# Design review: an antibody Fv against a Streptococcus phage transcriptional repressor

The surface covered on this Streptococcus phage transcriptional repressor consisted of strands bearing aromatic and aliphatic side chains, bordered by loops rich in acidic residues. All binding outcomes below, like the structures behind them, came from computation and were never measured.

Target sequence: MQVETIELPVDYDADFVIPVYGDSMEPDYHSGDYVFVKLSVELVDGDIGVFEYYGDAYIKQLLINNEGAFLHSLNDKYSDIQIDRDSDFRIIGEVMGSYREN

Starting Fv: VH: EVQLVESGGGLVKPGGSLRLSCAASGFTGIFTEDNWVRQAPGKGLEWVGRIINTVYSTPTDYAAPVKGRFTISRDDSKNTLYLQMNSLKSEDTAVYYCTTLHLNSGDGAPFFYWGQGTLVTVSS VL: QSVLTQPPSVSGAPGQRVTISCTGSSSFNLDGIPVYWYQQLPGTAPKLIIYGKGNRASGVPDRFSASKSGPSASLAITGLQAEDEADYYCQSLDLSDKITVVFGTGTKVTVL

Backbone model:
């Protein structure tokens, strides 16, 4: 029997795969989804990335504008986190794609 | 320094039960994915199962040979991962490793930390 | 079930190059999926040495390298040294249904 729905990954050019924790990136990413991550420190405004902020890893959208740099949650329930020169902050990598189990 | 220490291994008869523990130290934060991996004497690595911590639940997945017999759980207050093994068979004889994914600050590579393993022998 | 097949053993003299293949079964394609490589010294737990597109873990010498093409991945060790004598495993993910972890069958490297 041929199955119409096949959830095969696209080549994301990724270095590792991690699960999403939390609902801060809903509706685009749900807790328990997997993201494919490429190690990179060269993210630009609008990119989805994995960041370390005060010892914890987060999946957020990087926003850079005239007011500064921000970690933005796609879920409107959450406020932006402003990053400044004193922040304990690292870019881990860029999210290249995601995979959701059915 | 991150450390994972397995314990609870030993000799058990077929049909018996055993509970393994994996105590974590040397880091803080939330473990999002923990795995059990086993290695029979002189054989290769075999994935046993995992537990994922989501905001809503802690779903588990198991390899076919252990499904229905093994259960993975966590106690976050003790920072400890458990593997409950029931209805043990001789083919379950192996060193059992816990491994957890953690993204280290400043060290570059994300990687799975591994414990040193605990031996389970199932024999008459 | 998905299988990652490796040669059971490879050998080389000190200073030589050895390669270890890691090939998915006909329904298991490594293209687009990260591959991890582990070294296991006798009596010890496995240690990650390479991940992704050949990124070396911290402290791993540059004589270890890896590549991936289609259903296959490969680990190369150049300038082979006695300390490289160990078992080596590839590992990836099977995404055909639920995400499951798949280890390769393992390769013993012998230094002659």
């Amino acid at each position: 029997m041929q199955v119409e729905t096949i959830e095969l990954p696209v080549d994301y050019d990724a270095d590792f795969v991690i699960p999403v924790y939390g609902d801060s990136m809903e509706p685009d990413y749900h807790s328990g989804d997997y993201v494919f991550v490429k190690l990179s420190v060269e993210l630009v405004d609008g990119d989805i990335g994995v960041f370390e902020y005060y010892g914890d890893a987060y999946i957020k959208q990087l926003l850079i504008n005239n007011e500064g740099a921000f970690l933005h949650s796609l879920n409107d329930k959450y406020s932006d986190i402003q990053i400044d020169r004193d922040s304990d902050f690292r870019i881990i990598g860029e999210v290249m794609g995601s995979y959701r189990e059915n | 320094e991150v450390q994972l220490v397995e314990s609870g291994g030993g000799l058990v008869k077929p049909g018996g039960s055993l509970r393994l523990s994996c105590a974590a130290s040397g880091f803080t934060g939330i473990f999002t994915e923990d795995n059990w991996v086993r290695q029979a004497p002189g054989k290769g690595l075999e994935w046993v199962g995992r537990i994922i911590n989501t905001v809503y639940s802690t779903p588990t997945d198991y390899a076919a040979p252990v499904k229905g017999r093994f259960t993975i759980s966590r106690d976050d207050s003790k920072n400890t991962l458990y593997l409950q093994m029931n209805s043990l068979k001789s083919e379950d004889t192996a060193v059992y490793y816990c491994t957890t994914l953690h993204l280290n600050s400043g060290d570059g590579a994300p990687f799975f930390y591994w414990g040193q393993g605990t031996l389970v022998t199932v024999s008459s | 079930q998905s299988v990652l097949t490796q040669p059971p053993s490879v050998s080389g003299a000190p200073g030589q190059r050895v390669t270890i293949s890691c090939t998915g079964s006909s329904s298991f394609n490594l293209d687009g999926i990260p591959v991890y490589w582990y070294q296991q010294l006798p009596g010890t737990a496995p240690k990650l040495i390479i991940y992704g597109k050949g990124n070396r873990a911290s402290g791993v010498p540059d004589r270890f390298s890896a590549s991936k093409s289609g259903p296959s991945a490969s680990l190369a060790i150049t300038g082979l040294q006695a300390e490289d004598e160990a078992d080596y495993y590839c590992q990836s993910l099977d995404l055909s249904d639920k995400i499951t972890v798949v280890f390769g069958t393992g390769t013993k490297v012998t230094v002659l």

Binder residues carry the prefix H: for the heavy chain or L: for the light chain, and target residues have no prefix. Numbering is sequential along each chain and follows no antibody scheme.

In the starting model, CDR-H3 lay against F16, I18 and A57, while CDR-H1 and CDR-H2 covered the region around Y21 and S31. The light chain met the stretch from D13 to V17 and reached Y34, F36 and Y99. Each round mutated the incumbent, the best design so far, and was judged against it.

## Round 1: L:K53T and L:K98M

Mutating K to T at position L:53 and K to M at position L:98 greatly reduced predicted binding. L:K53 had formed a salt bridge with D13, while L:K98 only grazed E101. The variant could not be placed reliably, so its contacts were unknown. Removing positive charge beside acidic loops was a plausible cause.

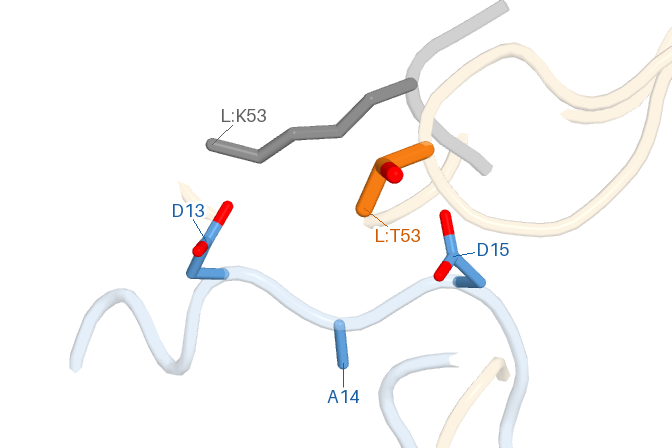
K to T at position L:53, overlaid on the earlier pose near D13 and D15, with the old side chain gray, the new one orange and target residues blue. In every panel, a dashed line is a polar contact in that particular model; a bond that most other predictions lack is treated as absent in the text.

## Round 2: H:L103D

L to D at position H:103 produced a large predicted loss on its own. The leucine had rested against F16 and A57, and no dependable complex emerged with aspartate. This nonpolar patch probably could not repay the cost of stripping water from a carboxylate.

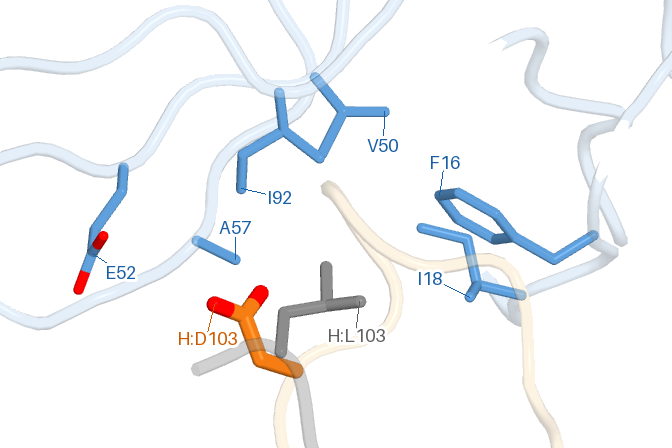
L to D at position H:103, overlaid on the earlier pose among F16, I18, E52 and A57.

## Round 3: H:I30F and L:L95P

With I to F at position H:30 and L to P at position L:95, predicted affinity decreased sharply. H:I30 had touched Y21, and L:L95 had lain against P9 and Y99, with a backbone hydrogen bond to Y99. The new pose was uncertain. Proline may have distorted CDR-L3, although the bulkier phenylalanine could also have contributed.

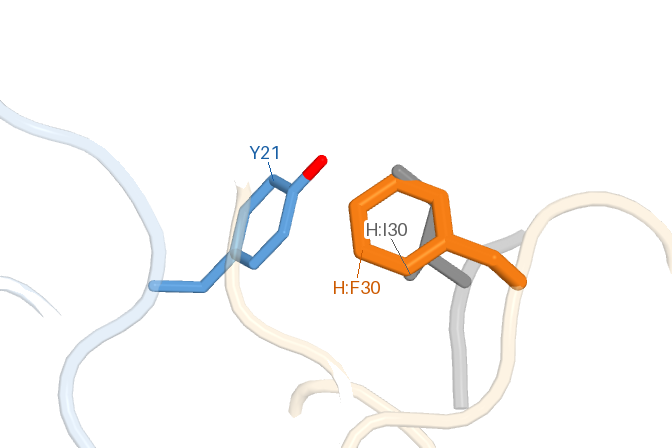
I to F at position H:30, overlaid on the earlier pose beside Y21.

## Round 4: H:L103I and L:I99L

L to I at position H:103 and I to L at position L:99 improved predicted binding, and both entered the incumbent. H:I103 kept F16 and A57 and also reached I18 and I92. L:L99 held Y34 and Y99 but gave up E101, including a backbone hydrogen bond. Elsewhere, L:I33 met F36 and L:K53 gained a backbone hydrogen bond to D15.

Isoleucine branches closer to the backbone than leucine, which may have fitted the nonpolar patch better, but neither mutation was tested alone.

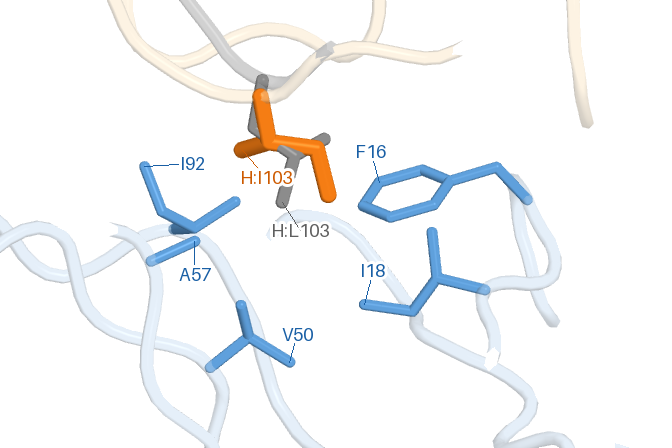
L to I at position H:103, with F16, I18, V50, A57 and I92.

## Round 5: H:G29H and L:L93K

The predicted effect of G to H at position H:29 and L to K at position L:93 was strongly negative. H:G29 had only brushed D56, whereas L:L93 had sat against V17. Burying a charge beside that valine was a likely penalty, though no reliable structure was available to check it.

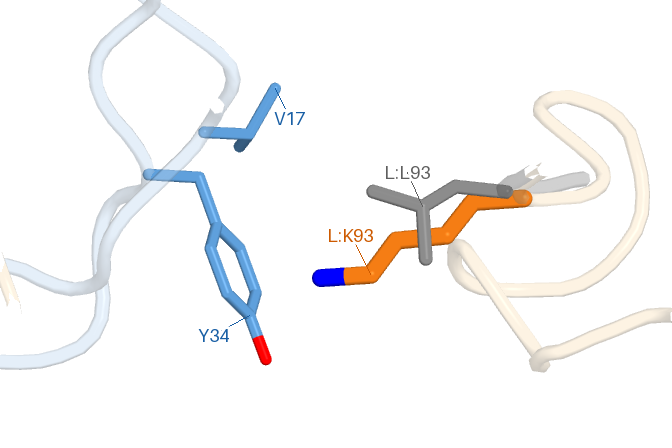
L to K at position L:93, overlaid on the earlier pose near V17 and Y34.

## Round 6: H:V55D and H:L101N

V to D at position H:55 and L to N at position H:101 brought a large predicted loss. The valine had covered Y21 and G22, and the leucine had covered I18. Both mutations put polar groups where hydrocarbon had met the target, which may explain why the variant found no convincing placement.

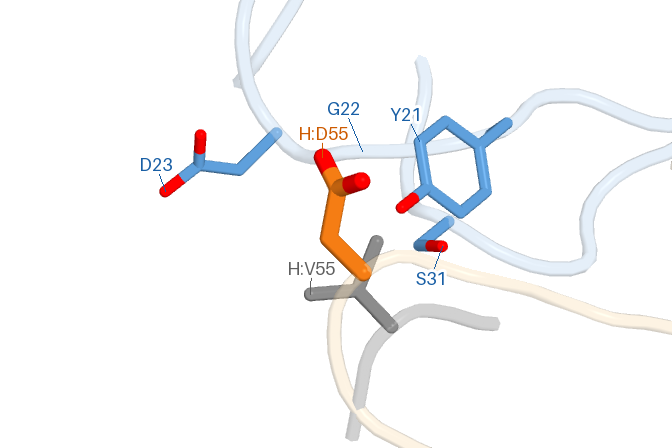
V to D at position H:55, overlaid on the earlier pose near Y21, G22, D23 and S31.

## Round 7: H:S105I and L:G52E

Predicted binding was much reduced by S to I at position H:105 and G to E at position L:52. H:S105 had made marginal contact with E52, while L:G52 had shared a backbone-to-backbone hydrogen bond with D15. The new contacts were unresolved, but glutamate could have crowded that close approach and repelled D15.

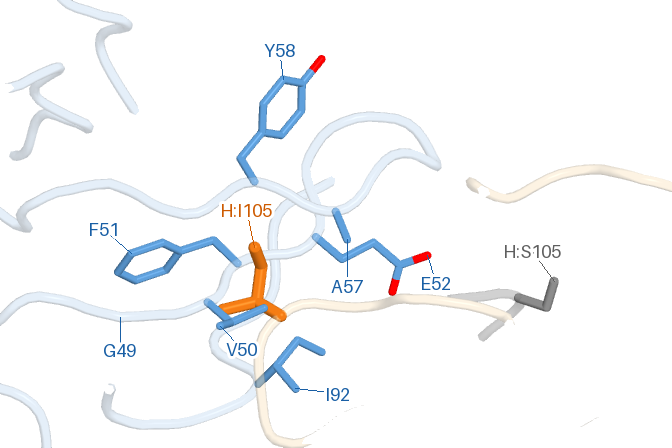
S to I at position H:105, overlaid on the earlier pose near V50, E52, A57 and I92.

## Round 8: H:I30W and L:G52R

I to W at position H:30 and G to R at position L:52 decreased predicted affinity steeply. Large side chains replaced the residues facing Y21 and D15, and the pose became unreliable. Losses with both charges at L:52 suggested a lack of room there, although tryptophan at H:30 could equally have caused this one.

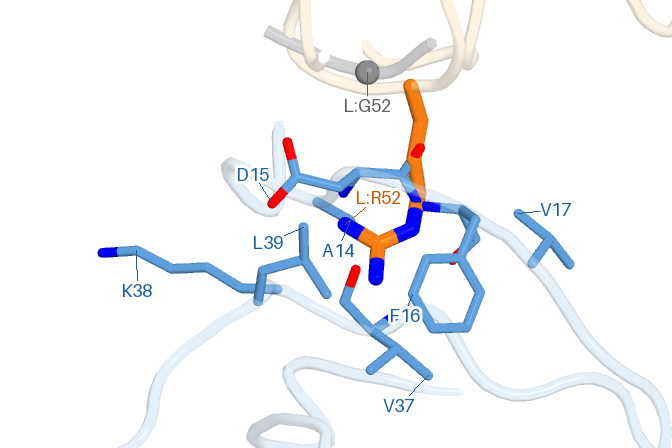
G to R at position L:52, overlaid on the earlier pose near D15, F16, K38 and L39.

## Round 9: H:I30V, H:R50S, L:N55W and L:L95V

This round combined I to V at position H:30, R to S at H:50, N to W at L:55 and L to V at L:95, for a large predicted loss. H:R50 had hydrogen-bonded to Y34, and L:N55 to D15. Those bonds were put at risk, and the shorter valines may have fallen short of Y21 and of the L8, P9 and Y99 patch. The variant gave no trustworthy pose, and the causes could not be separated.

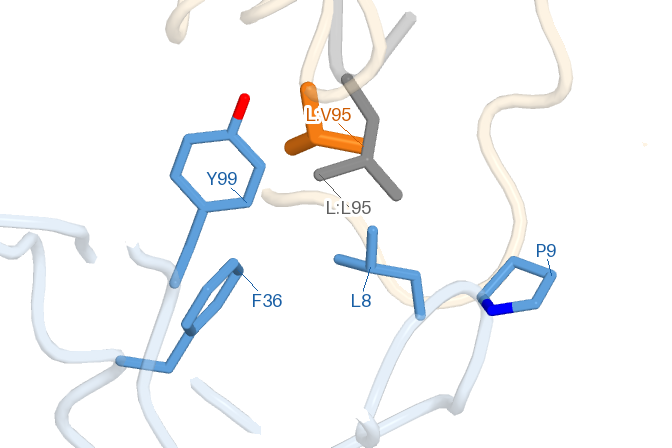
L to V at position L:95, overlaid on the earlier pose near L8, P9, F36 and Y99.

## Round 10: H:N53I and L:L95F

N to I at position H:53 and L to F at position L:95 had a strongly negative predicted effect. H:N53 had leaned on Y21, and L:L95 on L8, P9 and Y99. Both replacements were nonpolar, yet the complex was poorly defined, suggesting that shape mattered at one or both sites.

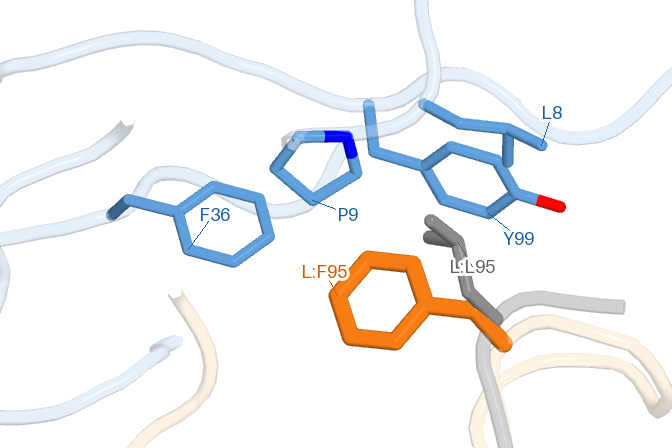
L to F at position L:95, with L8, P9, F36 and Y99.

## Round 11: H:G106T, L:D31Y, L:P34Y and L:L99V

Predicted affinity decreased greatly after G to T at position H:106, D to Y at L:31, P to Y at L:34 and L to V at L:99. L:P34 had nestled against A14 through V17 and F36, where tyrosine was probably too large. The backbone hydrogen bond from H:G106 to R90 and the contacts of L:L99 with Y34 and Y99 were also at stake. Any benefit from removing the like charge of L:D31 near D11 was hidden, and the new interface could not be defined.

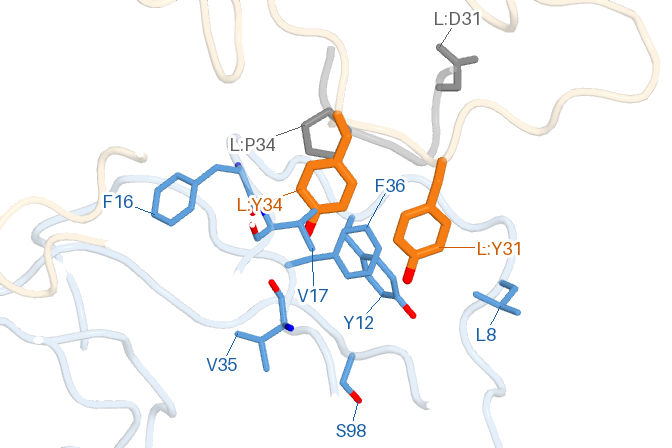
P to Y at position L:34 and D to Y at L:31, overlaid on the earlier pose near Y12, F16, V17 and F36.

## Round 12: H:I30M, H:N104L, H:G106E and L:N55Y

I to M at position H:30, N to L at H:104, G to E at H:106 and N to Y at L:55 gave a predicted gain, and all were carried forward. H:M30 stayed on Y21. L:Y55 lay against D15 and L39, without the asparagine's hydrogen bond to D15. H:L104 had no stable partner where asparagine had grazed E52, and H:E106 merely brushed R90, losing the backbone hydrogen bond.

Elsewhere, H:R50 settled against Y34 and L:K53 added a salt bridge to D15. Contacts of H:N53 with Y21 and L:L95 with P9 disappeared, as did the backbone hydrogen bond between H:T54 and S31. The broad tyrosine ring may have helped, but these mixed changes did not clearly explain the result.

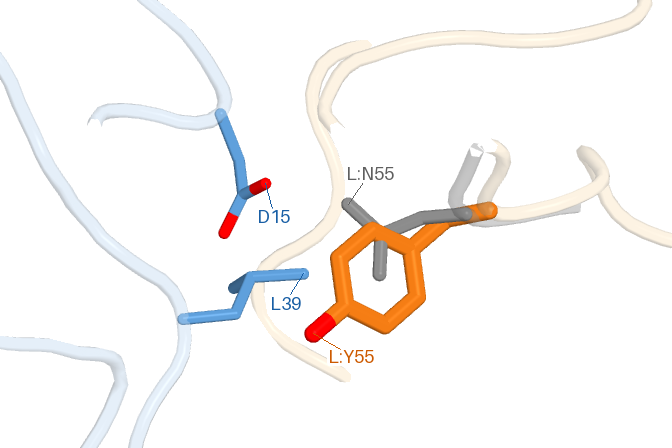
N to Y at position L:55, with D15 and L39.

## Round 13: H:V55F and L:P34L

V to F at position H:55 and P to L at position L:34 severely reduced predicted binding. H:V55 had touched Y21 and G22 and made a backbone hydrogen bond to S31, while L:P34 had still occupied its site by F16 and F36. No credible pose remained, perhaps because the larger side chains overfilled close-fitting sites.

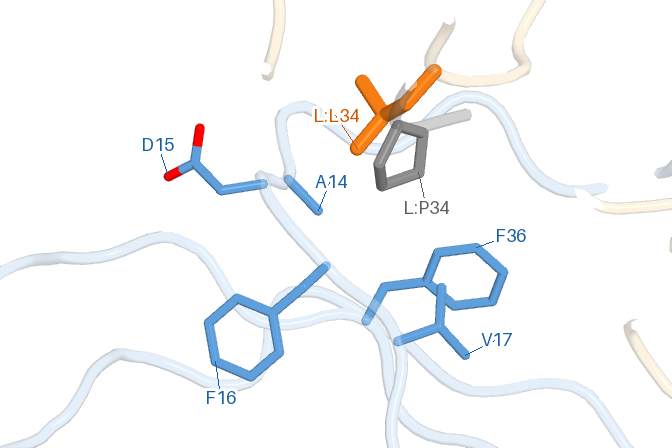
P to L at position L:34, with A14, D15, F16, V17 and F36.

## Round 14: H:T32V, H:G108A, L:P34G and L:L93F

A large predicted loss followed T to V at position H:32, G to A at H:108, P to G at L:34 and L to F at L:93. H:T32 had met Y21, L:L93 had met V17, and H:G108 had skimmed F16, L39 and I92. The new arrangement was uncertain. Glycine could not have overfilled the L:34 site, so any harm there more likely came from losing proline's contact surface and rigidity.

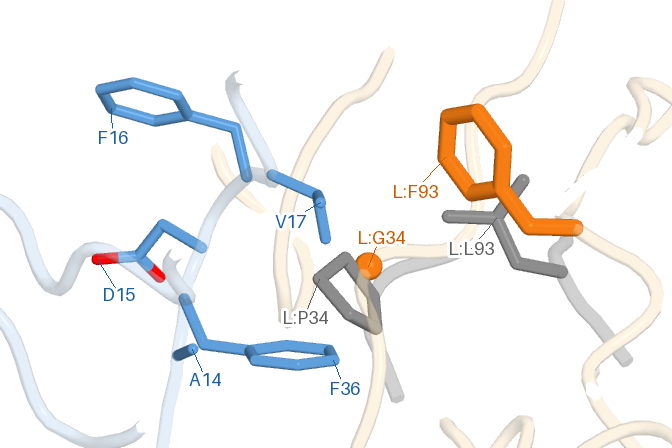
P to G at position L:34 and L to F at L:93, with D15, F16, V17 and F36.

## Round 15: H:E33R, H:L101I, H:S105T and L:G52N

Together, E to R at position H:33, L to I at H:101, S to T at H:105 and G to N at L:52 had a strongly negative predicted effect. H:E33 had rested on P19 and hydrogen-bonded to Y34, H:L101 had covered I18, and H:S105 had been peripheral. With no reliable pose to inspect, the charge reversal and the added side chain beside D15 were the likelier causes, though the conservative mutations were not cleared.

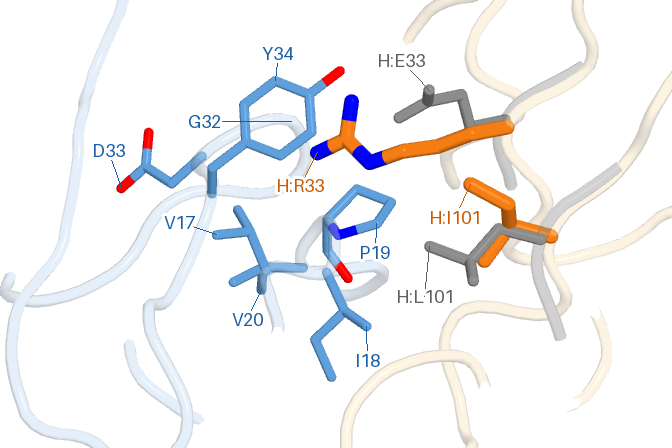
E to R at position H:33 and L to I at H:101, overlaid on the earlier pose near I18, P19 and Y34.

## Round 16: H:Y56S and L:K53S

Y to S at position H:56 and K to S at position L:53 reduced predicted binding. L:S53 kept the backbone hydrogen bond to D15 and added another hydrogen bond there, but the salt bridges to D13 and D15 were gone. H:S56 lost the tyrosine's faint contacts with D23, E26 and S31.

H:L104 reached D56 and A57, while H:L101 left I18 and L:Y36 lost its hydrogen bond to the V17 backbone. As in round 1, the result suggested a role for positive charge at L:53 without isolating it.

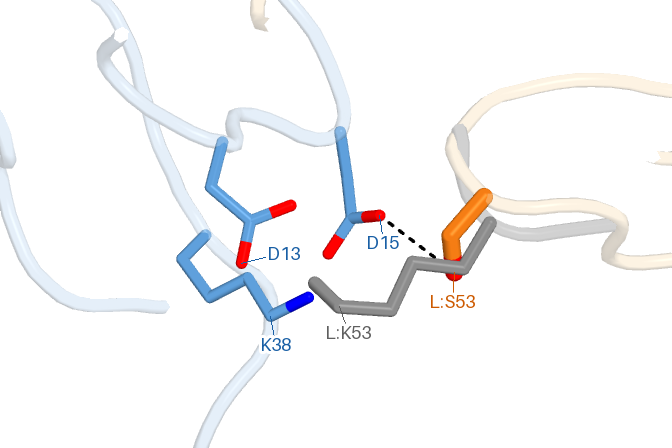
K to S at position L:53, with D13, D15 and K38.

## Round 17: H:T54E, H:L101G, L:G52F and L:Y55N

After T to E at position H:54, L to G at H:101, G to F at L:52 and Y to N at L:55, predicted affinity decreased sharply. H:T54 had contacted S31, and L:Y55 had covered D15 and L39. The variant could not be positioned with confidence. Plausibly, glycine left I18 uncovered while phenylalanine obstructed the backbone pairing with D15.

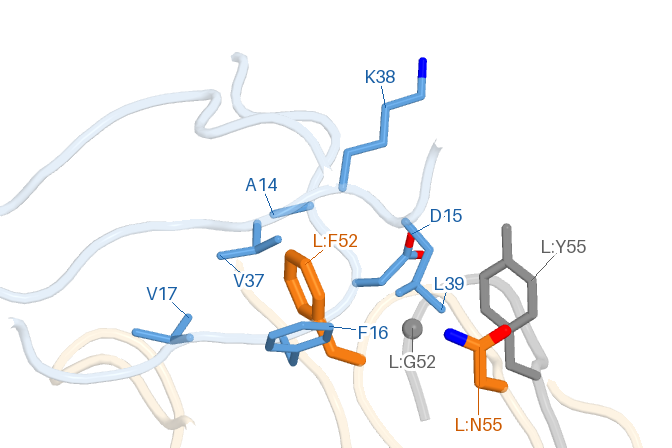
G to F at position L:52 and Y to N at L:55, overlaid on the earlier pose near D15, F16, K38 and L39.

## Round 18: H:P110I

P to I at position H:110 improved predicted binding by itself and was kept. Like the proline, H:I110 lay against F16. Around it, H:A109 gained contact with F16 and H:L104 with D56 and A57, although L:K53 lost its salt bridge to D15. Releasing proline's backbone constraint while keeping a nonpolar side chain may have let CDR-H3 settle more fully onto the target.

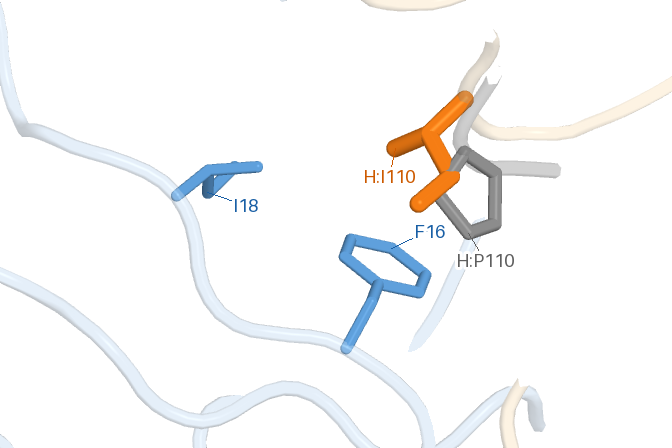
P to I at position H:110, with F16 and I18.

## The final design

The round 18 incumbent was the best design overall, with a confidently modelled interface and a large predicted gain over the start. It carried H:I103 and L:L99 from round 4, H:M30, H:L104, H:E106 and L:Y55 from round 12, and H:I110 from round 18.

Final Fv: VH: EVQLVESGGGLVKPGGSLRLSCAASGFTGMFTEDNWVRQAPGKGLEWVGRIINTVYSTPTDYAAPVKGRFTISRDDSKNTLYLQMNSLKSEDTAVYYCTTLHILSEDGAIFFYWGQGTLVTVSS VL: QSVLTQPPSVSGAPGQRVTISCTGSSSFNLDGIPVYWYQQLPGTAPKLIIYGKGYRASGVPDRFSASKSGPSASLAITGLQAEDEADYYCQSLDLSDKLTVVFGTGTKVTVL

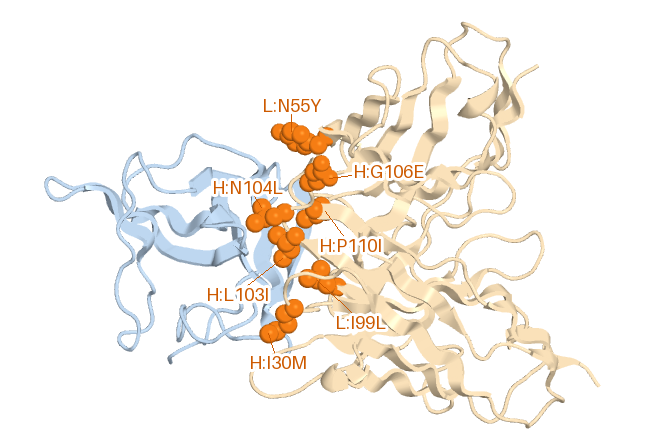
The whole final complex, with the target pale blue, the binder pale orange and side chains that differ from the start as orange spheres.

## What this target wants from a binder

The predictions favored aliphatic CDR-H3 side chains over F16, I18 and A57, supplied by H:L101, H:I103, H:L104, H:A109 and H:I110. The cleanest evidence lay here, since aspartate at H:103 alone caused a large predicted loss and isoleucine at H:110 alone gave a predicted gain. All other preferences were inferred from combined mutations.

Along D13 to V17, the models favored a close light-chain fit: proline at L:34, glycine at L:52 for backbone pairing with D15, lysine at L:53 for D13, and leucine at L:93 against V17. Every variant that replaced one of these had reduced predicted binding. Tyrosine at L:55 accompanied a predicted gain.

Around Y34 and Y99, the favored design used leucines at L:95 and L:99 and a hydrogen bond from H:R50. Beside Y21, it kept valine at H:55 and accepted flexible methionine at H:30, whereas variants with phenylalanine, tryptophan or valine at H:30 fared poorly.

The predictions argued against putting charged or polar groups on the nonpolar patches, adding aromatic bulk at close-fitting sites, and removing positive charge beside D13 and D15.